Designing a minibinder for a bacterial PIN domain protein

The target is a bacterial PIN domain-containing protein: MSKTLALDTNILVRAVLGDKVSNLLEKYNNNCQFLTPNNCYQELERHLPQILQKRKFQSDISSQAIADLAKIVIPITEEDYLQYKNEAQRRIKVRDPNDWEVVALAMHFDCPIWTEDKDFFGIGIATWNSQNVEIYLMQ

The starting binder is a 74-residue miniprotein: DEEYKAILRSGDVEAVRELFAELVREKGSARRAARKFFRLLLAAEPEHEEAFNAAQEIIKRGLESKDGFLDLNQ

The two are predicted to dock like this:
């Protein structure tokens, strides 16, 4: 069975803009299932154009980069994990609108979370940062 | 990657195209090459408008390519 891993929005941003996350996704894509709430892509769609506009990139590169990433990190609709909303919100006390959705997604698929955010610590779901996630992926 | 960034900063449009062709050969995929090229272009922050625009068009074409098909002539 392939391994499953839920990604938060910051990891999506790193996948587009940096080498480390992108290289790990490419290396393990055949053996791992990378998932994220659809709302994390909606958040990426709001932030990535602003980042690239400051660098004077053409506006359509952002949408193409996001569409390309979505072929590797699969967006999951809220309908699939909504049943876990109340429990996810109980476990995580943050103001980020997408944090409960990442938790609920991870509950639904019974999988760890790939994140750099310490707000996910202590909620009863395994978390992996980018420095250590390969330990999980290699298993 | 410092050599690749220097090429991207050079303003030499043909050298930029040749760099992409080399990345396609290295990656075996126009799409994977375009992902790497995009990140190199971000890091290089080139100032020559013509070469910058050419690199962006290359990235867009590469990201639109079909997976599993190698086309080294693009």

The site has a hydrophobic center made of the target's Val16, Leu17, Leu52, Phe57 and Ile61. Around it lie charged and polar target residues, including Asp19, Glu26, Arg55, Gln58, Asp60 and Asp68. The binder covers this patch mainly with its third and fourth helices.

Every structure and every effect on binding here is a prediction model's plausible guess, and none has been measured. Each design makes one or two mutations in the working design, meaning the best binder so far.

The first design changes Leu63 to Phe in the binder's fourth helix, where the leucine rests against the target's Gln64 and Asp68. This is expected to help, and Phe63 enters the working design. The ring keeps both contacts and also reaches the target's Ala65, which may improve the fit in this setting, although binder Arg35 loses its salt bridge to target Glu26.

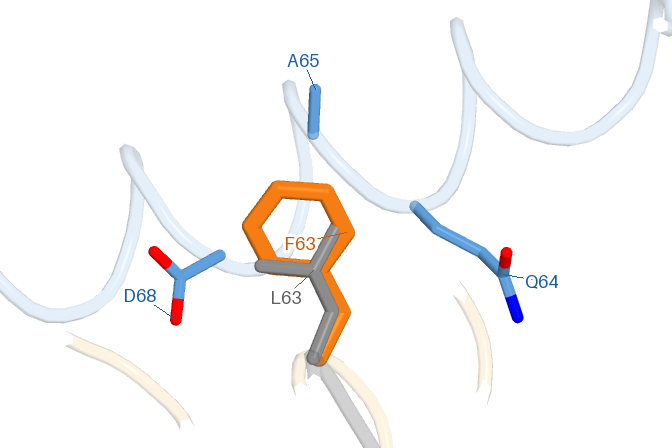
Leu63 to Phe, with the old side chain in gray, the new one in orange, and the target's Gln64, Ala65 and Asp68 in blue. Only one of the repeated predictions is pictured each time, with dashes for its possible hydrogen bonds; the text follows the consensus of the predictions, so the two can differ.

In the third helix, Leu42 to Tyr replaces a side chain that touches the target's Leu17, Arg55 and Phe57. The mutation is expected to hurt badly, and Leu42 stays. The binder can no longer be placed reliably on the target, so there are no new contacts to read. Perhaps the larger ring lacks room among its present neighbors.

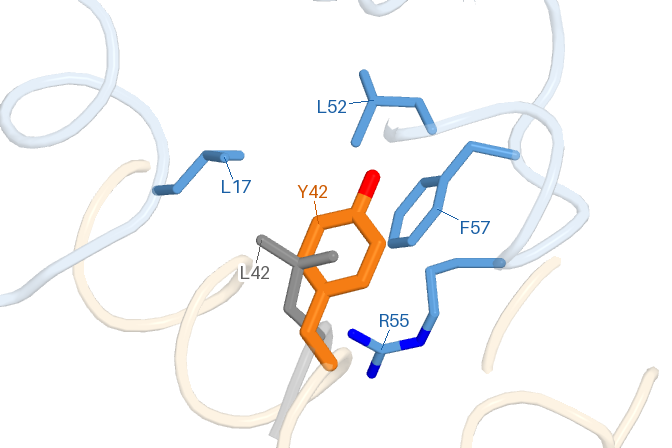
Leu42 to Tyr, overlaid on the earlier pose, with the target's Leu17, Leu52, Arg55 and Phe57.

The next design pairs Lys27 to Asn with Arg39 to His. Lys27, in the second helix, forms a salt bridge with target Glu26. Arg39, in the third, lies along the target's Leu17 and Gly18, pairs with Asp19 and hydrogen-bonds to Ser22. Together the mutations are expected to hurt, and neither is kept. Asn27 makes no lasting contact, while His39 hydrogen-bonds to the target backbone at Val16 and Gly18. Losing two salt bridges to an acidic surface is a likely cause, though the blame cannot be divided.

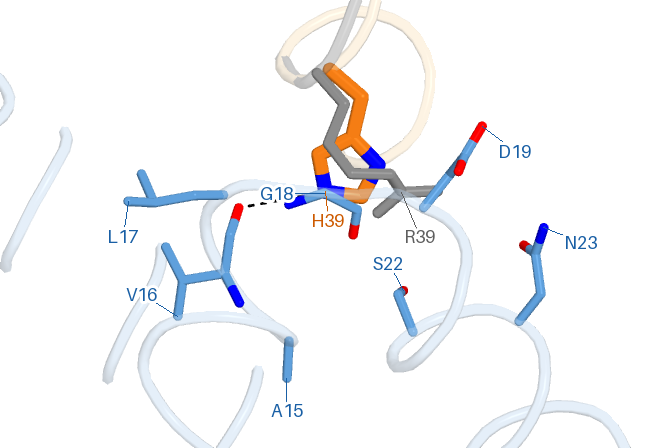
Arg39 to His beside the target's Val16, Gly18, Asp19 and Ser22.

Arg32 to Val and Glu45 to Asp also come together. Arg32, in the third helix, pairs with target Glu26, and Glu45, in the following loop, pairs with target Arg55. This combination is expected to hurt a great deal and is dropped. No trustworthy arrangement of the complex emerges. Valine removes one charge and aspartate shortens the reach of the other, so either could be responsible.

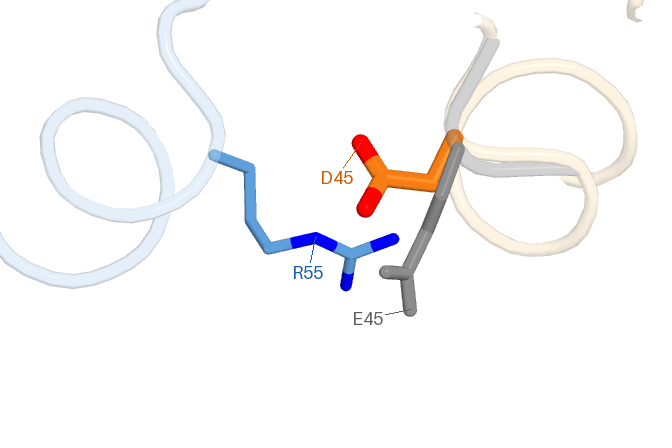
Glu45 to Asp, overlaid on the earlier pose, with the target's Arg55.

Arg32 to Lys, on its own, changes the same partner of target Glu26. It is expected to make little difference, and the working design keeps Arg32. Lysine still touches Glu26 but forms no salt bridge, which suggests that this particular bridge contributes little.

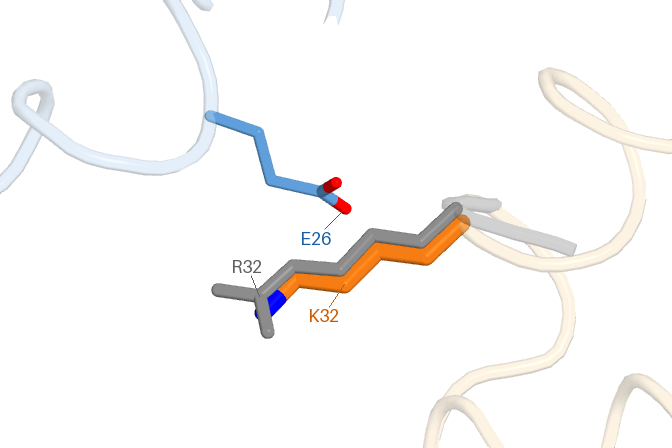
Arg32 to Lys next to the target's Glu26.

Phe38 to Leu alters the middle of the interface, where the ring extends from the third helix to the target's Val16, Leu52, Phe57 and Ile61. The change is expected to help and is carried forward. Leu38 touches only Phe57 and Ile61, but binder Arg35 regains its bridge to target Glu26, and binder Arg39 now reaches target Val16. A smaller side chain may let the whole helix settle more comfortably.

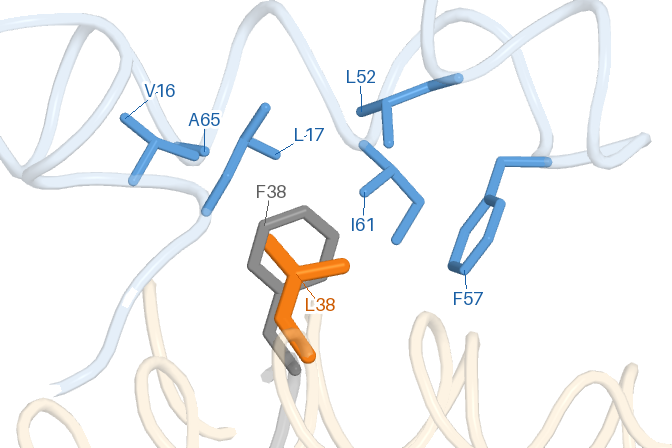
Phe38 to Leu among the target's Val16, Leu52, Phe57 and Ile61.

In the fourth helix, Gln56 to Glu changes a residue that lies against the target's Phe57 and Gln58 and hydrogen-bonds to the Gln58 backbone. It is expected to hurt severely, so Gln56 remains. The binder's placement becomes uncertain. Glutamine's amide can donate a hydrogen bond to a backbone carbonyl, whereas charged glutamate cannot, and a partly buried charge probably adds to the cost.

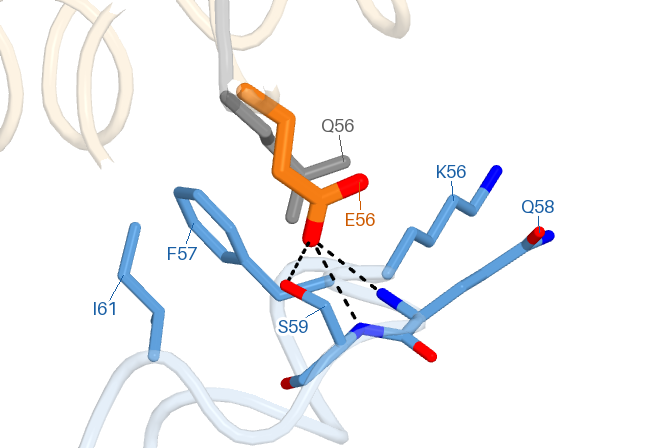
Gln56 to Glu with the target's Lys56, Phe57, Gln58 and Ile61.

Another design combines Glu22 to Arg with Leu42 to Tyr. Glu22, in the second helix, has no stable contact with the target. Leu42 now touches the target's Leu52, Arg55 and Phe57, and its backbone hydrogen-bonds to Arg55. The pair is expected to help, and both mutations join the working design. Arg22 also makes no stable contact, while Tyr42 keeps the leucine's contacts and adds the target's Leu17 and Ile51. Tyrosine fared badly here earlier, so shrinking residue 38, one helical turn away, may have made room for it. A contribution from Arg22 cannot be excluded.

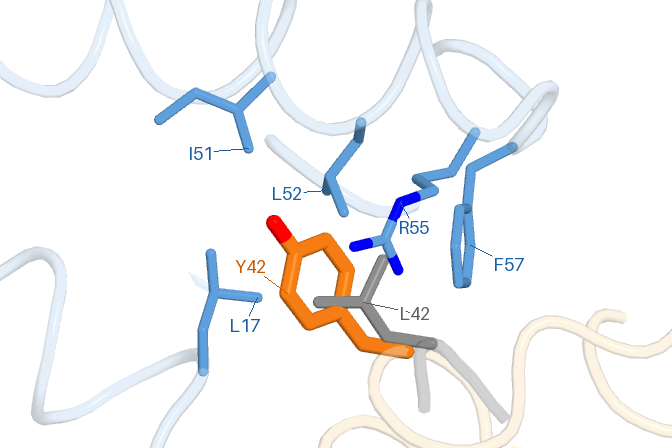
Leu42 to Tyr among the target's Leu17, Ile51, Leu52, Arg55 and Phe57.

Glu45 to Ser changes the loop residue that leans on target Arg55 and forms a salt bridge with it. This is expected to hurt greatly and is set aside. Serine still hydrogen-bonds to Arg55, but a short, neutral side chain appears to be a poor substitute for the charge pair.

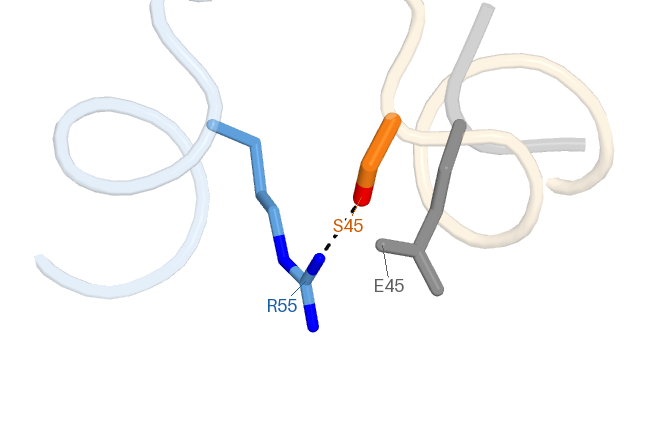
Glu45 to Ser beside the target's Arg55.

Two fourth-helix mutations follow, Phe52 to Asp and Phe63 to Leu. Phe52 sits against the target's Lys56 and Phe57, and Phe63 against its Gln64, Ala65 and Asp68. They are expected to hurt substantially, and both phenylalanines stay. Leu63 holds the same three contacts, but Asp52 only grazes Lys56 and leaves Phe57. Lost aromatic packing at position 52 is the likelier cause, although this design alone cannot establish that.

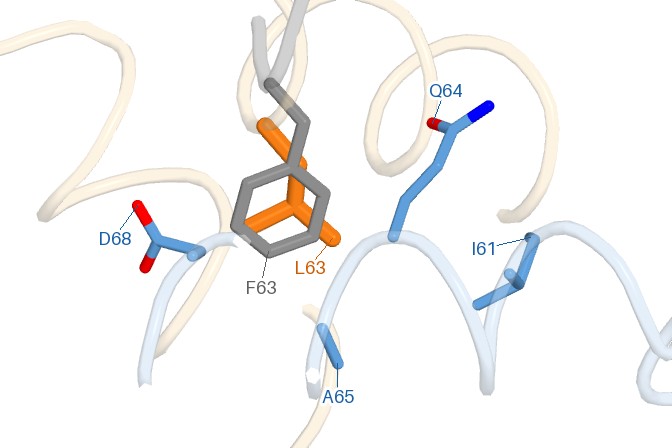
Phe63 to Leu with the target's Ile61, Gln64, Ala65 and Asp68.

Glu45 to Arg is then combined with Gln56 to Glu, changing the binder's partners for target Arg55 and the target's Gln58 backbone. The mutations are expected to hurt badly and are discarded, with no dependable binding geometry predicted. Glu56 was already damaging alone, and Arg45 may add repulsion from Arg55.

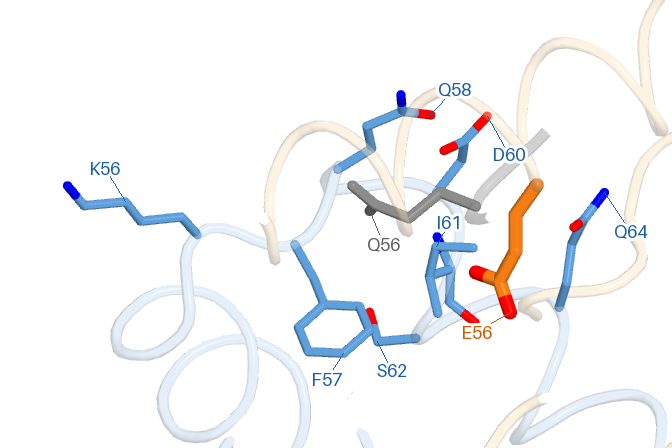
Gln56 to Glu, overlaid on the earlier pose, with the target's Phe57, Gln58, Asp60 and Ile61.

A related design joins Glu45 to Arg with Lys60 to Arg. Glu45 pairs with target Arg55, while Lys60, in the fourth helix, bridges to the target's Asp60, hydrogen-bonds to Gln58 and touches Ile61 and Gln64. This too is expected to hurt heavily, and the working design stands. The complex is too uncertain to inspect. Reversing the charge at position 45 is the natural suspect, but Arg60 is not tested separately.

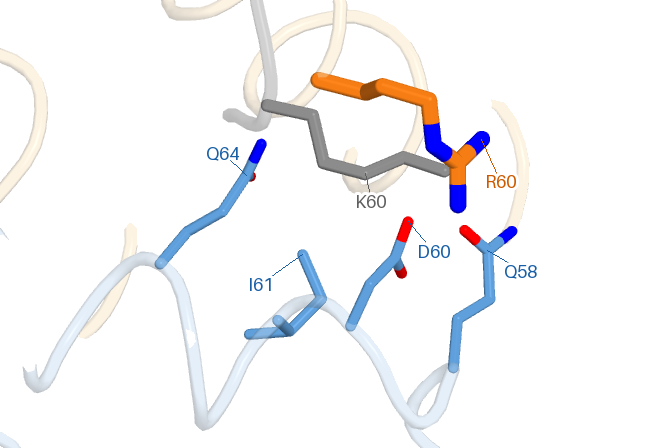
Lys60 to Arg, overlaid on the earlier pose, with the target's Gln58, Asp60, Ile61 and Gln64.

Glu45 to Asp now appears alone, keeping the negative charge that faces target Arg55 on a side chain one carbon shorter. It is expected to hurt severely, and Glu45 is retained. The binder again has no reliable placement. Taken with the serine result, this suggests that the position needs both glutamate's charge and its reach.

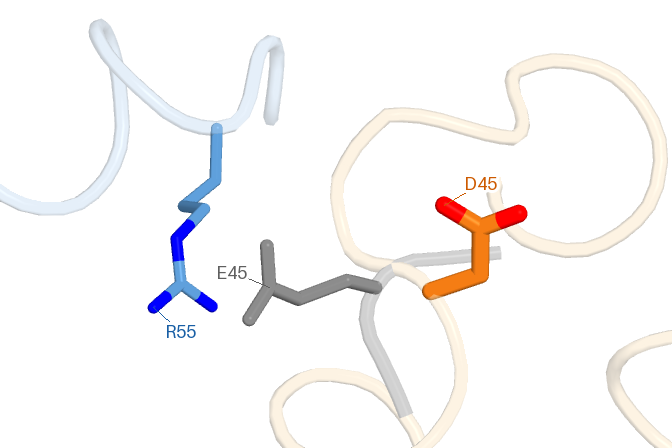
Glu45 to Asp, overlaid on the earlier pose, beside the target's Arg55.

Phe63 to Tyr adds a hydroxyl to the ring that covers the target's Gln64, Ala65 and Asp68. Binding is expected to stay about the same, so Phe63 remains. Tyrosine touches the same residues, and its hydroxyl seems to find nothing useful to do.

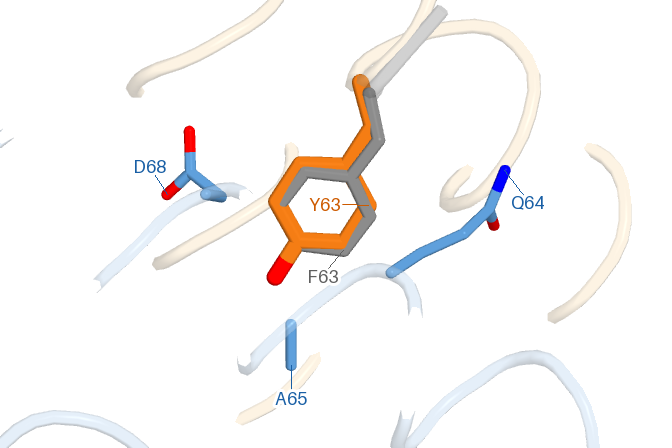
Phe63 to Tyr against the target's Gln64, Ala65 and Asp68.

Leu38 to Phe restores the starting residue where leucine touches the target's Phe57 and Ile61. The reversal is expected to hurt a great deal and is not adopted. No convincing complex is predicted, just as when Phe38 and Tyr42 first met in the second design. Each ring is tolerated with leucine at the other position, so the two probably compete for space.

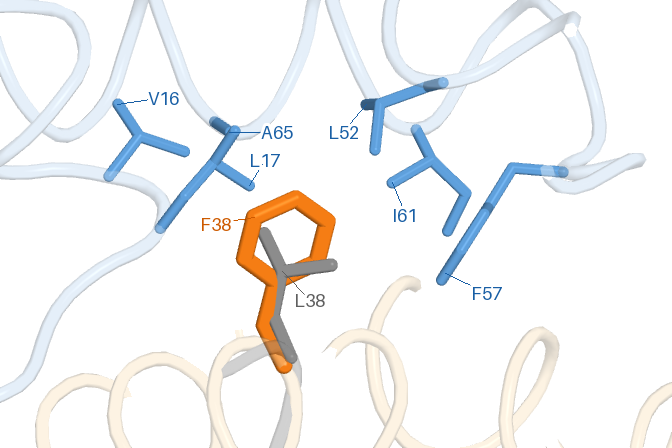
Leu38 to Phe, overlaid on the earlier pose, with the target's Val16, Leu52, Phe57 and Ile61.

Leu38 to Tyr changes the same contact with target Phe57 and Ile61. It is also expected to hurt greatly, and Leu38 stays. With the binder's position unresolved, the cause can only be inferred: similar crowding, perhaps with a hydroxyl forced into a hydrophobic spot.

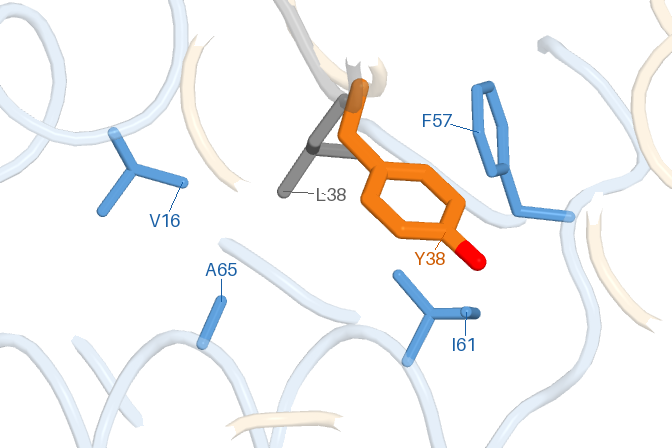
Leu38 to Tyr, overlaid on the earlier pose, with the target's Val16, Phe57, Ile61 and Ala65.

Phe63 to Leu, by itself, removes the ring lying on the target's Gln64, Ala65 and Asp68. Little change is expected, and the working design keeps Phe63. Leucine gives up only Ala65, so the ring's early advantage seems to have faded as the rest of the interface changed. The result also points to Phe52 to Asp as the damaging half of the earlier pair.

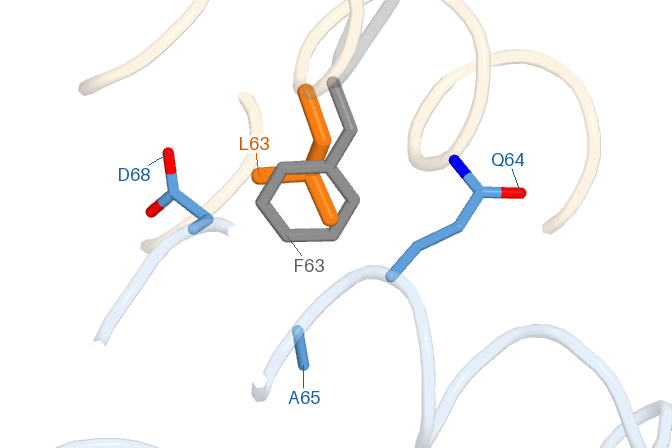
Phe63 to Leu against the target's Gln64, Ala65 and Asp68.

In the third helix, Arg35 to Tyr comes with Tyr42 to Trp. Arg35 bridges the target's Glu26 and Asp68, and Tyr42 sits among its Leu17, Ile51, Leu52, Arg55 and Phe57. The pair is expected to hurt and is left behind. Trp42 keeps all the tyrosine's contacts. Tyr35 touches target Ala65 and hydrogen-bonds to Asp68, but both salt bridges vanish, as does the one from binder Lys27 to Glu26. Lost charge pairing is a plausible explanation, though tryptophan's bulk may also matter.

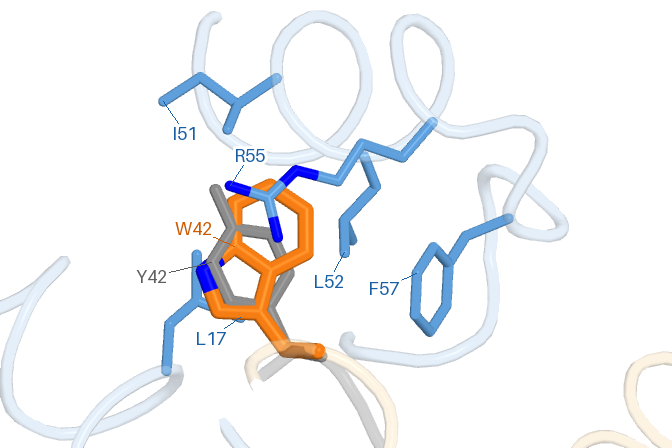
Tyr42 to Trp among the target's Leu17, Ile51, Leu52, Arg55 and Phe57.

The best design overall carries Glu22 to Arg, Phe38 to Leu, Leu42 to Tyr and Leu63 to Phe. Its interface is predicted with confidence, and together the mutations are expected to help greatly compared with the start.

Its sequence is: DEEYKAILRSGDVEAVRELFARLVREKGSARRAARKFLRLLYAAEPEHEEAFNAAQEIIKRGFESKDGFLDLNQ

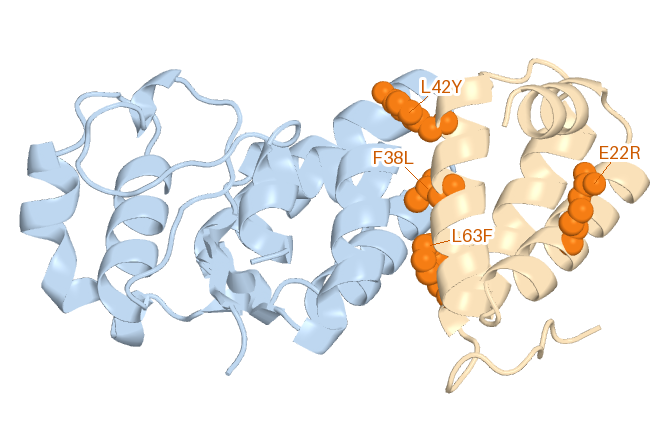
The whole final complex, with the target in pale blue, the binder in pale orange and the side chains that differ from the start as orange spheres.

Against this target, the predictions favor a binder that surrounds target Phe57 with hydrophobic side chains of compatible size, here Leu38, Leu41, Tyr42 and Phe52. Leucine at 38 with tyrosine at 42 is the favored combination, while rings at both positions or an aspartate at 52 are best avoided. Binder position 63 is more forgiving, with Phe, Tyr and Leu about equal in the final setting.

Around that center, the predictions favor a full-length glutamate at binder position 45 to meet target Arg55, and a neutral glutamine at 56 to bond with the target's Gln58 backbone. Even close relatives fare poorly at these two positions. They also favor keeping positive side chains, such as the binder's Lys27, Arg35, Arg39 and Lys60, opposite the target's acidic Asp19, Glu26, Asp60 and Asp68, although that advice rests on contacts and paired mutations and is less certain for any single residue.